# Shaping a minibinder against a MarR-type protein

The binder covers a largely helical surface formed by the two ends of the target chain, where leucine, isoleucine, valine and proline side chains lie among positively charged arginines. The target is an HTH marR-type domain-containing protein from Aureimonas, possibly just one domain of it, and the binder has 72 residues.

Target sequence: MPHLSKLTPIHIRALVRLDDGHGHMDSVGQEAERLSDAVLVACYELSRMGLVEASSGWRGTVWFRLTARGRTIREVGRT

Starting binder: MEEKLTREEIKILIKLYIQFLEEEIEDGLSSAKILDIASDLYEAAYDLEKNYGDDVDPAYKALERIHEKAQA

This is the structural model for those sequences.
Amino acid sequence: MPHLSKLTPIHIRALVRLDDGHGHMDSVGQEAERLSDAVLVACYELSRMGLVEASSGWRGTVWFRLTARGRTIREVGRT
Amino acid sequence: MEEKLTREEIKILIKLYIQFLEEEIEDGLSSAKILDIASDLYEAAYDLEKNYGDDVDPAYKALERIHEKAQA
């Protein structure tokens, strides 16, 4: 279980940036090239924590999207 | 199956999200998105107070400032 105390506001920015309003099965996430350097670093850190996952996309592009746990953290307060 | 957040995790996240909203400039976050997130945090803070008796007044005050700024 990753310790959330390691998170900073840039990690929250990444979680919000990756939230496309879809459930996990329908989410495509964001292409790494479209992310700022700071958000990109945060995405890799979140991936190591199990909150974000990376995948290969069209023509070898890298994409990030929220995992189920990442969505739980992004949606804090929702019912 | 949904993953459940602990009391401590919710407290950490509320604080982090508030810090994020105060620093939101670089993401170009719309006022509507800011207010949506703030509304979720109000509900989370209310649940902490109701379920555990936590002092949530600092969170409420910060969210009030964010709410006013987003409507300006």

All structures and changes in binding described here are computed predictions, with no measurement to confirm them. Each variant is made from the reference, the best design so far, and compared with it.

## Glutamate 23 to methionine

What happens when glutamate 23, in the binder's first helix, becomes methionine? Predicted affinity rises. Glu23 rests against the target's Pro9, while Met23 also reaches Ile10 and Arg13. A flexible, nonpolar side chain probably suits the surface around the proline ring better than a charged one. This variant becomes the reference.

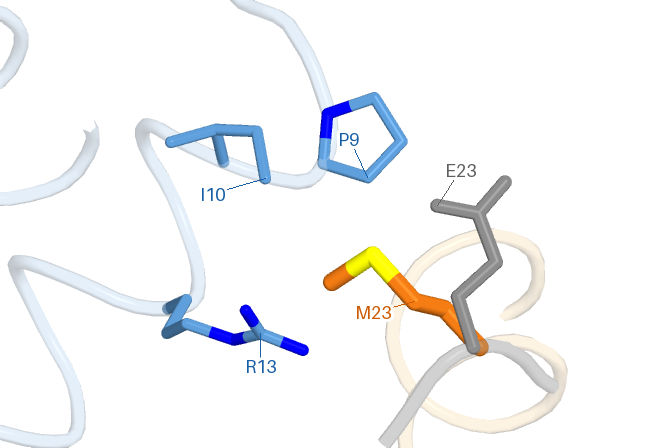
Glutamate 23 to methionine, with the old side chain gray, the new one orange, and target Pro9, Ile10 and Arg13 blue. Only one of the repeated predictions is pictured each time, with dashes for its possible hydrogen bonds; a bond that most other predictions lack is treated as absent in the text.

## Glutamine 19 to lysine and lysine 33 to glutamate

How does the binder fare with lysine at 19 in its first helix and glutamate at 33 in its second? Predicted affinity is lower. Either residue at 19 only grazes target Pro9. Glu33 removes a positive charge near target Arg74 but finds no lasting partner. These contacts do not explain the loss.

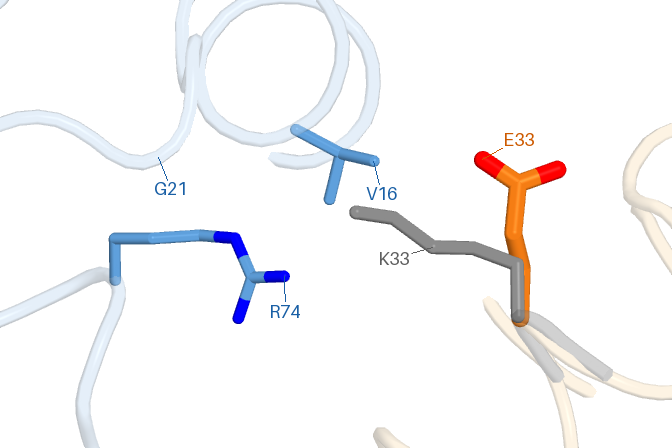
Lysine 33 to glutamate, with target Val16, Gly21 and Arg74.

## Methionine 23 to phenylalanine and isoleucine 37 to leucine

What follows from pairing phenylalanine at 23 with leucine at 37, in the second helix? Predicted affinity falls sharply. Phe23 gives up methionine's contacts with target Pro9, Ile10 and Arg13. Ile37 lies against target Val16, whereas Leu37 merely brushes Arg74. Both sites lose packing, so either mutation could be responsible.

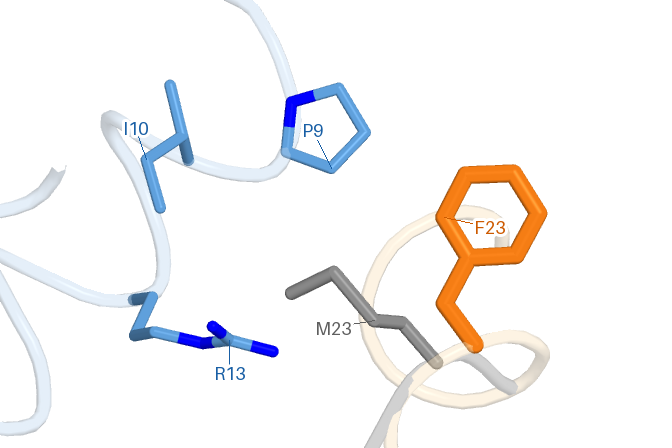
Methionine 23 to phenylalanine, with target Pro9, Ile10 and Arg13.

## Leucine 13 to glutamine and glutamate 24 to glycine

What if the first helix carries glutamine at 13 and glycine at 24? Predicted affinity is much lower. In the reference, Leu13 nestles among target Leu4, Ile73 and Val76, and Glu24 forms a salt bridge with target Arg13. The variant cannot be placed reliably on the target. A polar amide in an oily site, a missing charge pair and glycine's tendency to loosen helices may all contribute.

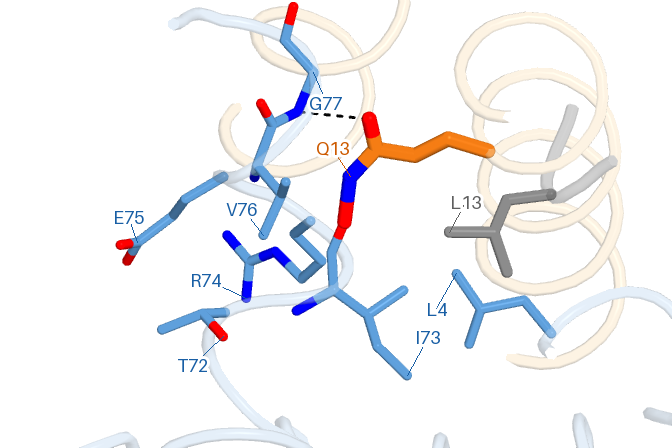
Leucine 13 to glutamine, with target residues including Leu4, Ile73 and Val76.

## Phenylalanine 20 to aspartate

What does aspartate do in place of the first helix's Phe20? Predicted affinity falls steeply. The ring lies across target Pro9, Ile12, Arg13 and Val16, and without it the binder's placement is uncertain. Although aspartate could in principle pair with arginine, it is probably too short and polar to cover this mostly nonpolar patch.

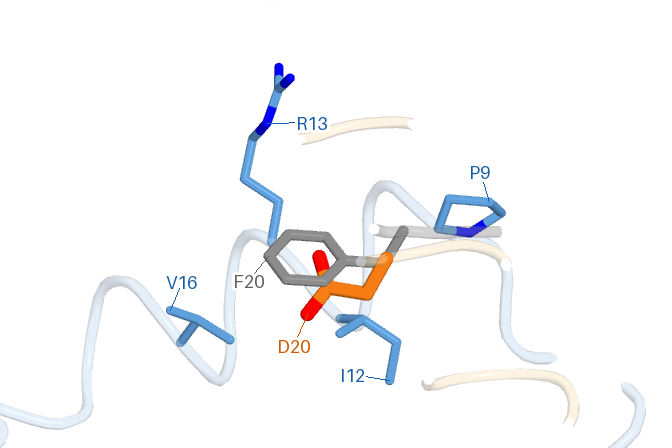
Phenylalanine 20 to aspartate, overlaid on the reference's pose, with target Pro9, Ile12, Arg13 and Val16.

## Glutamate 24 to leucine

How does leucine compare with glutamate at binder position 24? It gives a lower predicted affinity. The salt bridge to target Arg13 gives way to a glancing contact. Nearby, binder Phe20 loses target Pro9, and binder Met23 loses target Ile10 and Arg13. The charge pair may therefore help hold the neighboring packing in place.

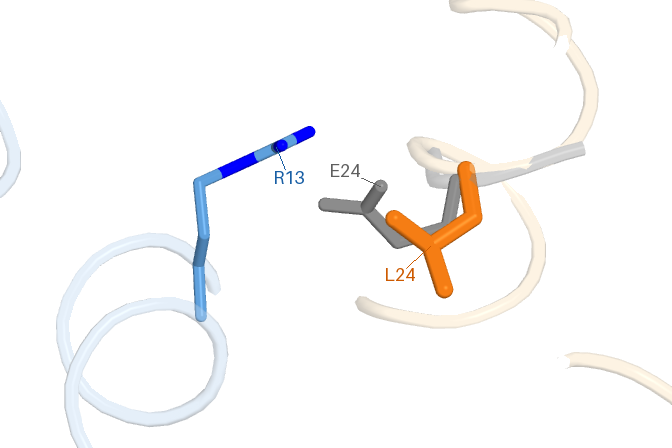
Glutamate 24 to leucine, with target Arg13.

## Phenylalanine 20 to alanine and glutamate 24 to tyrosine

What comes of alanine at 20 together with tyrosine one helical turn away, at 24? There is a large fall in predicted affinity. No dependable bound arrangement emerges. The variant removes both the ring covering target Ile12 and Val16 and the charge paired with Arg13, and their shares of the loss cannot be separated.

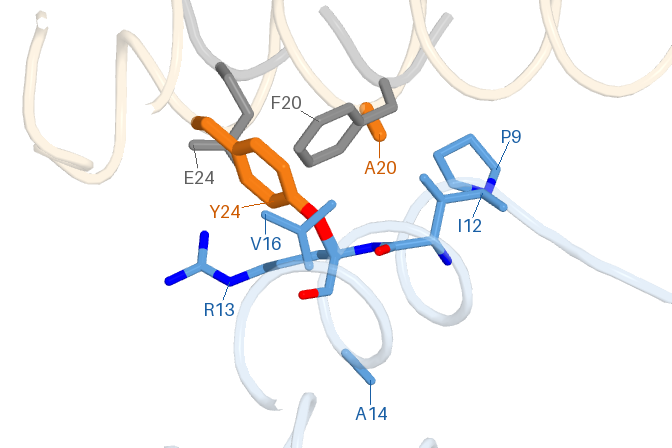
Phenylalanine 20 to alanine and glutamate 24 to tyrosine, with target Pro9, Ile12, Arg13, Ala14 and Val16.

## Methionine 23 to isoleucine

What is the effect of a branched isoleucine at 23? Predicted affinity is about the same, and the reference keeps methionine. Ile23 stays against target Pro9 but does not reach Ile10 or Arg13. This suggests that nonpolar contact with the proline matters more than methionine's extra reach.

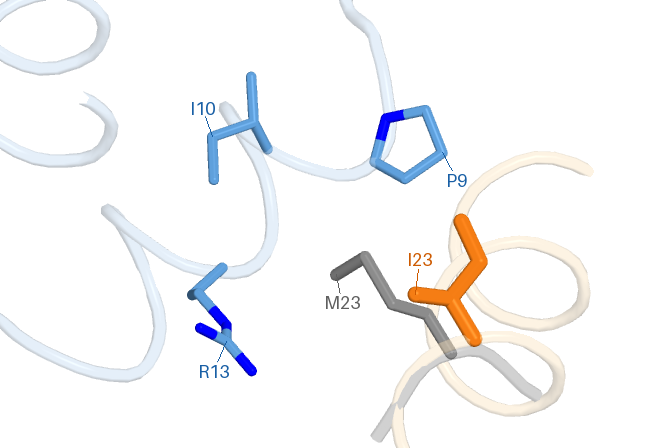
Methionine 23 to isoleucine, with target Pro9, Ile10 and Arg13.

## Leucine 16 to tyrosine

How does the design respond to tyrosine at 16, in the first helix? Predicted affinity is far lower. Leu16 fits against target Leu7, Thr8, Pro9 and Ile12. Tyr16 keeps Leu7 and Ile12 and adds Ser5, hydrogen bonding to its backbone, but loses Thr8 and Pro9. The new bond apparently cannot make up for a large, flat ring fitting less well.

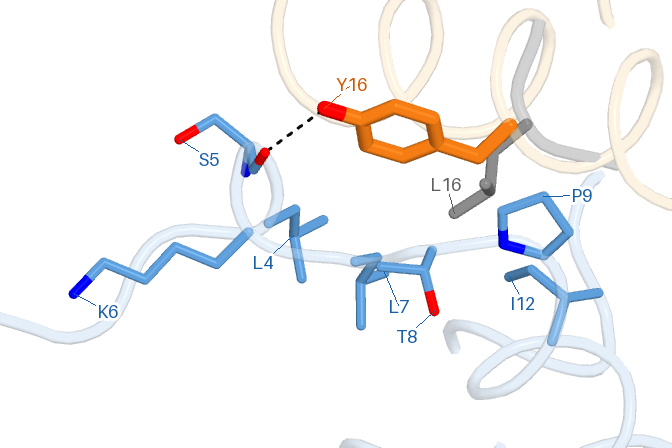
Leucine 16 to tyrosine, with target Leu4 through Pro9 and Ile12.

## Leucine 16 to tyrosine and aspartate 40 to glutamate

What if tyrosine at 16 comes with glutamate at 40, in the second helix? Predicted affinity again falls far below the reference. Tyr16 makes the same exchange of contacts, and binder Phe20 loses target Pro9. Position 40 trades its packing and salt bridge with target Arg78 for a salt bridge with Arg74. Tyrosine alone causes a large loss, so the effect of Glu40 is unclear.

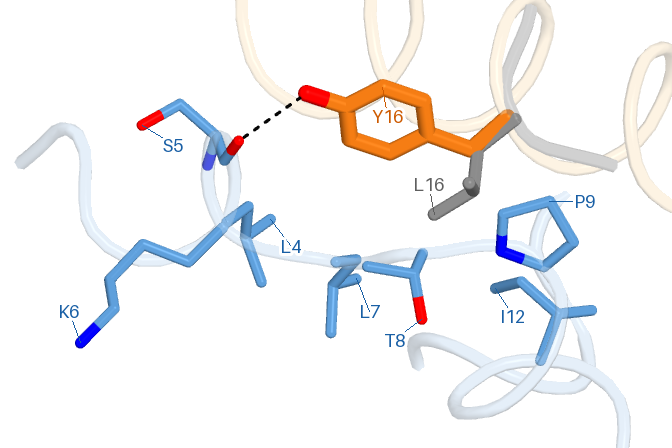
Leucine 16 to tyrosine in the double variant, with target Leu4 through Pro9 and Ile12.

## Methionine 23 to valine

Where does valine at 23 leave the design? Predicted affinity falls. Of methionine's contacts with target Pro9, Ile10 and Arg13, only a faint touch on Arg13 remains. Valine is one carbon smaller than isoleucine and seems too short to reach the proline.

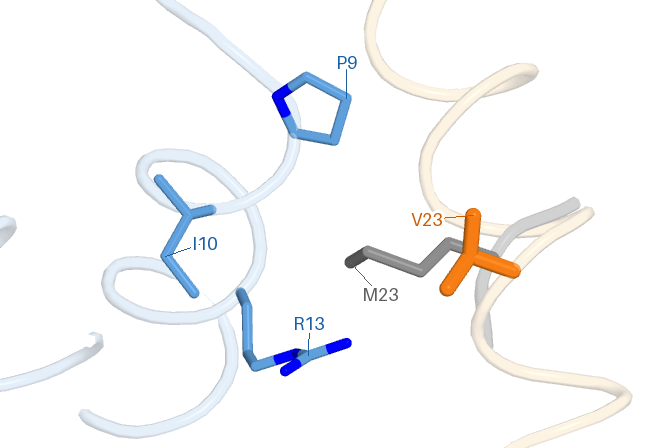
Methionine 23 to valine, with target Pro9, Ile10 and Arg13.

## Methionine 23 to tryptophan

And what about tryptophan at 23? Predicted affinity is lower than with methionine. Trp23 still meets target Pro9, Ile10 and Arg13, so the contacts offer no explanation, though a bulky, rigid ring may be harder to accommodate.

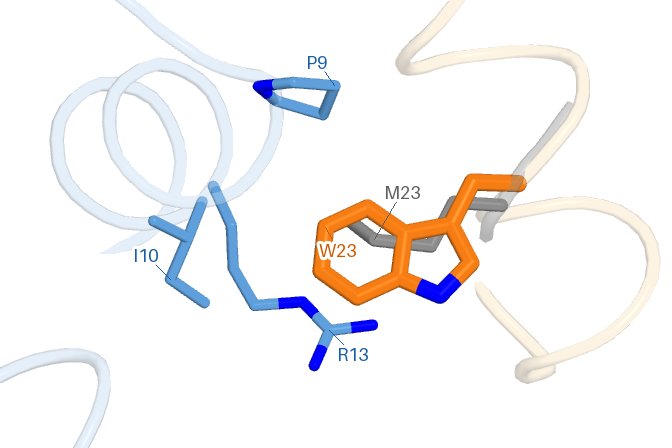
Methionine 23 to tryptophan, with target Pro9, Ile10 and Arg13.

## Leucine 16 to phenylalanine

How does phenylalanine, which lacks tyrosine's hydroxyl, behave at 16? Predicted affinity falls a long way. Whereas Leu16 sits against target Leu7, Thr8, Pro9 and Ile12, this variant has no trustworthy placement. With both aromatic residues faring poorly, ring size or shape is a likelier cause than the hydroxyl.

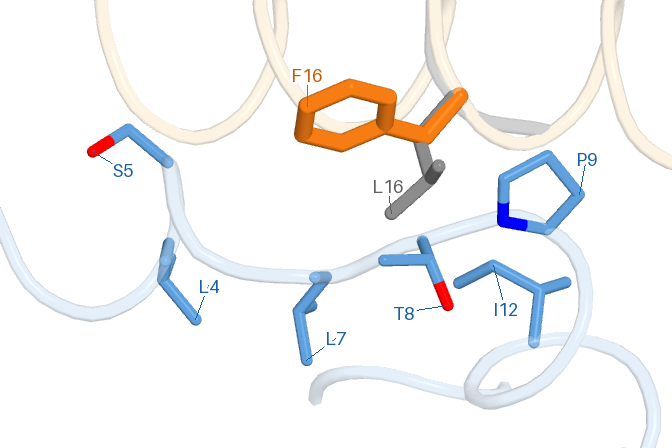
Leucine 16 to phenylalanine, with target residues including Leu7, Thr8, Pro9 and Ile12.

## Isoleucine 12 to glutamate and phenylalanine 20 to tyrosine

What happens with glutamate at 12 and tyrosine at 20, both in the binder's first helix? Predicted affinity is higher. Binder Ile12 leans on target Leu4 and Ser5, while Glu12 makes no consistent contact here. Tyr20 preserves the ring's contacts with target Pro9, Ile12, Arg13 and Val16. The contacts do not account for the gain, and this variant cannot assign it to either mutation. Both pass into the new reference.

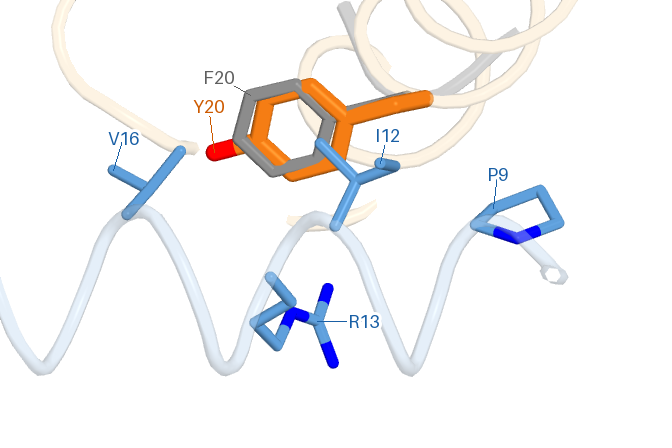
Phenylalanine 20 to tyrosine, with target Pro9, Ile12, Arg13 and Val16.

## Aspartate 40 to alanine

What does alanine at 40 do to the design? Predicted affinity rises. In the current reference, Asp40 only skims target Val76, Gly77 and Arg78. Ala40 settles against Gly77, Arg78 and Thr79, although binder Leu5 loses target Val76. A small, helix-friendly side chain may let the second helix sit more snugly against the end of the target chain. This variant becomes the reference.

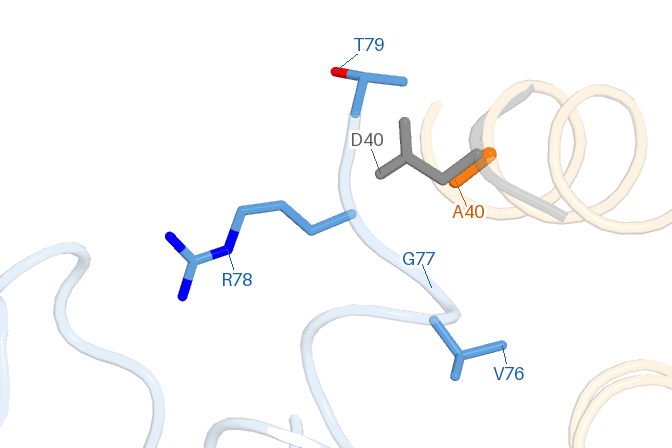
Aspartate 40 to alanine, with target Val76, Gly77, Arg78 and Thr79.

## Glutamate 12 to isoleucine

What if binder position 12 returns to isoleucine? Predicted affinity is essentially unchanged, so Glu12 stays. In this reference, Glu12 touches target Leu4 and hydrogen bonds to the backbone of Ser5, while isoleucine keeps only Leu4. This tolerance suggests that Tyr20 supplied the earlier gain, though the comparison now includes Ala40.

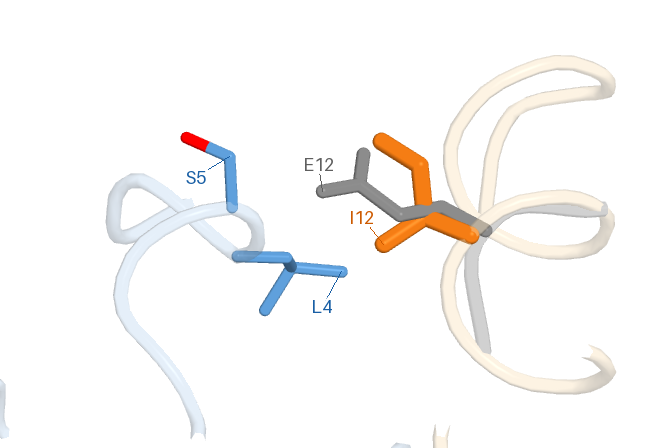
Glutamate 12 to isoleucine, with target Leu4 and Ser5.

## The resulting design

The best design carries isoleucine 12 to glutamate, phenylalanine 20 to tyrosine, glutamate 23 to methionine and aspartate 40 to alanine. Its predicted affinity is much higher than the starting binder's, and its interface is modelled with confidence.

Final binder: MEEKLTREEIKELIKLYIQYLEMEIEDGLSSAKILDIASALYEAAYDLEKNYGDDVDPAYKALERIHEKAQA

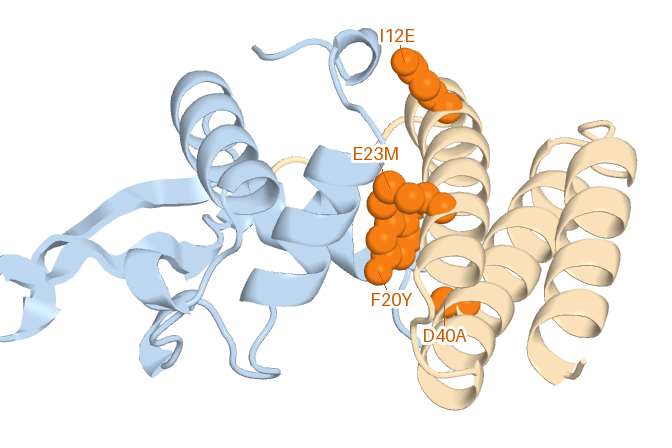
The final complex, with the target pale blue, the binder pale orange and side chains that differ from the start as orange spheres.

## What this target wants from a binder

The predictions favor a largely nonpolar face on the binder's first helix: Leu13 against target Leu4, Ile73 and Val76, Leu16 against Leu7 through Pro9 and Ile12, and an aromatic ring at 20, probably best as tyrosine, over Pro9, Ile12, Arg13 and Val16. Binder Tyr17, hydrogen bonded to the target backbone at Ile73 and Arg74, and binder Glu9, paired with target Arg69, also belong to the interface, though neither is varied.

Around this core, the predictions prefer methionine or isoleucine at 23 beside target Pro9, glutamate at 24 opposite target Arg13, and a small alanine at 40. Binder position 12 accepts either glutamate or isoleucine. They disfavor aromatic rings at 16, aspartate at 20, valine or tryptophan at 23, and giving up the negative charge at 24.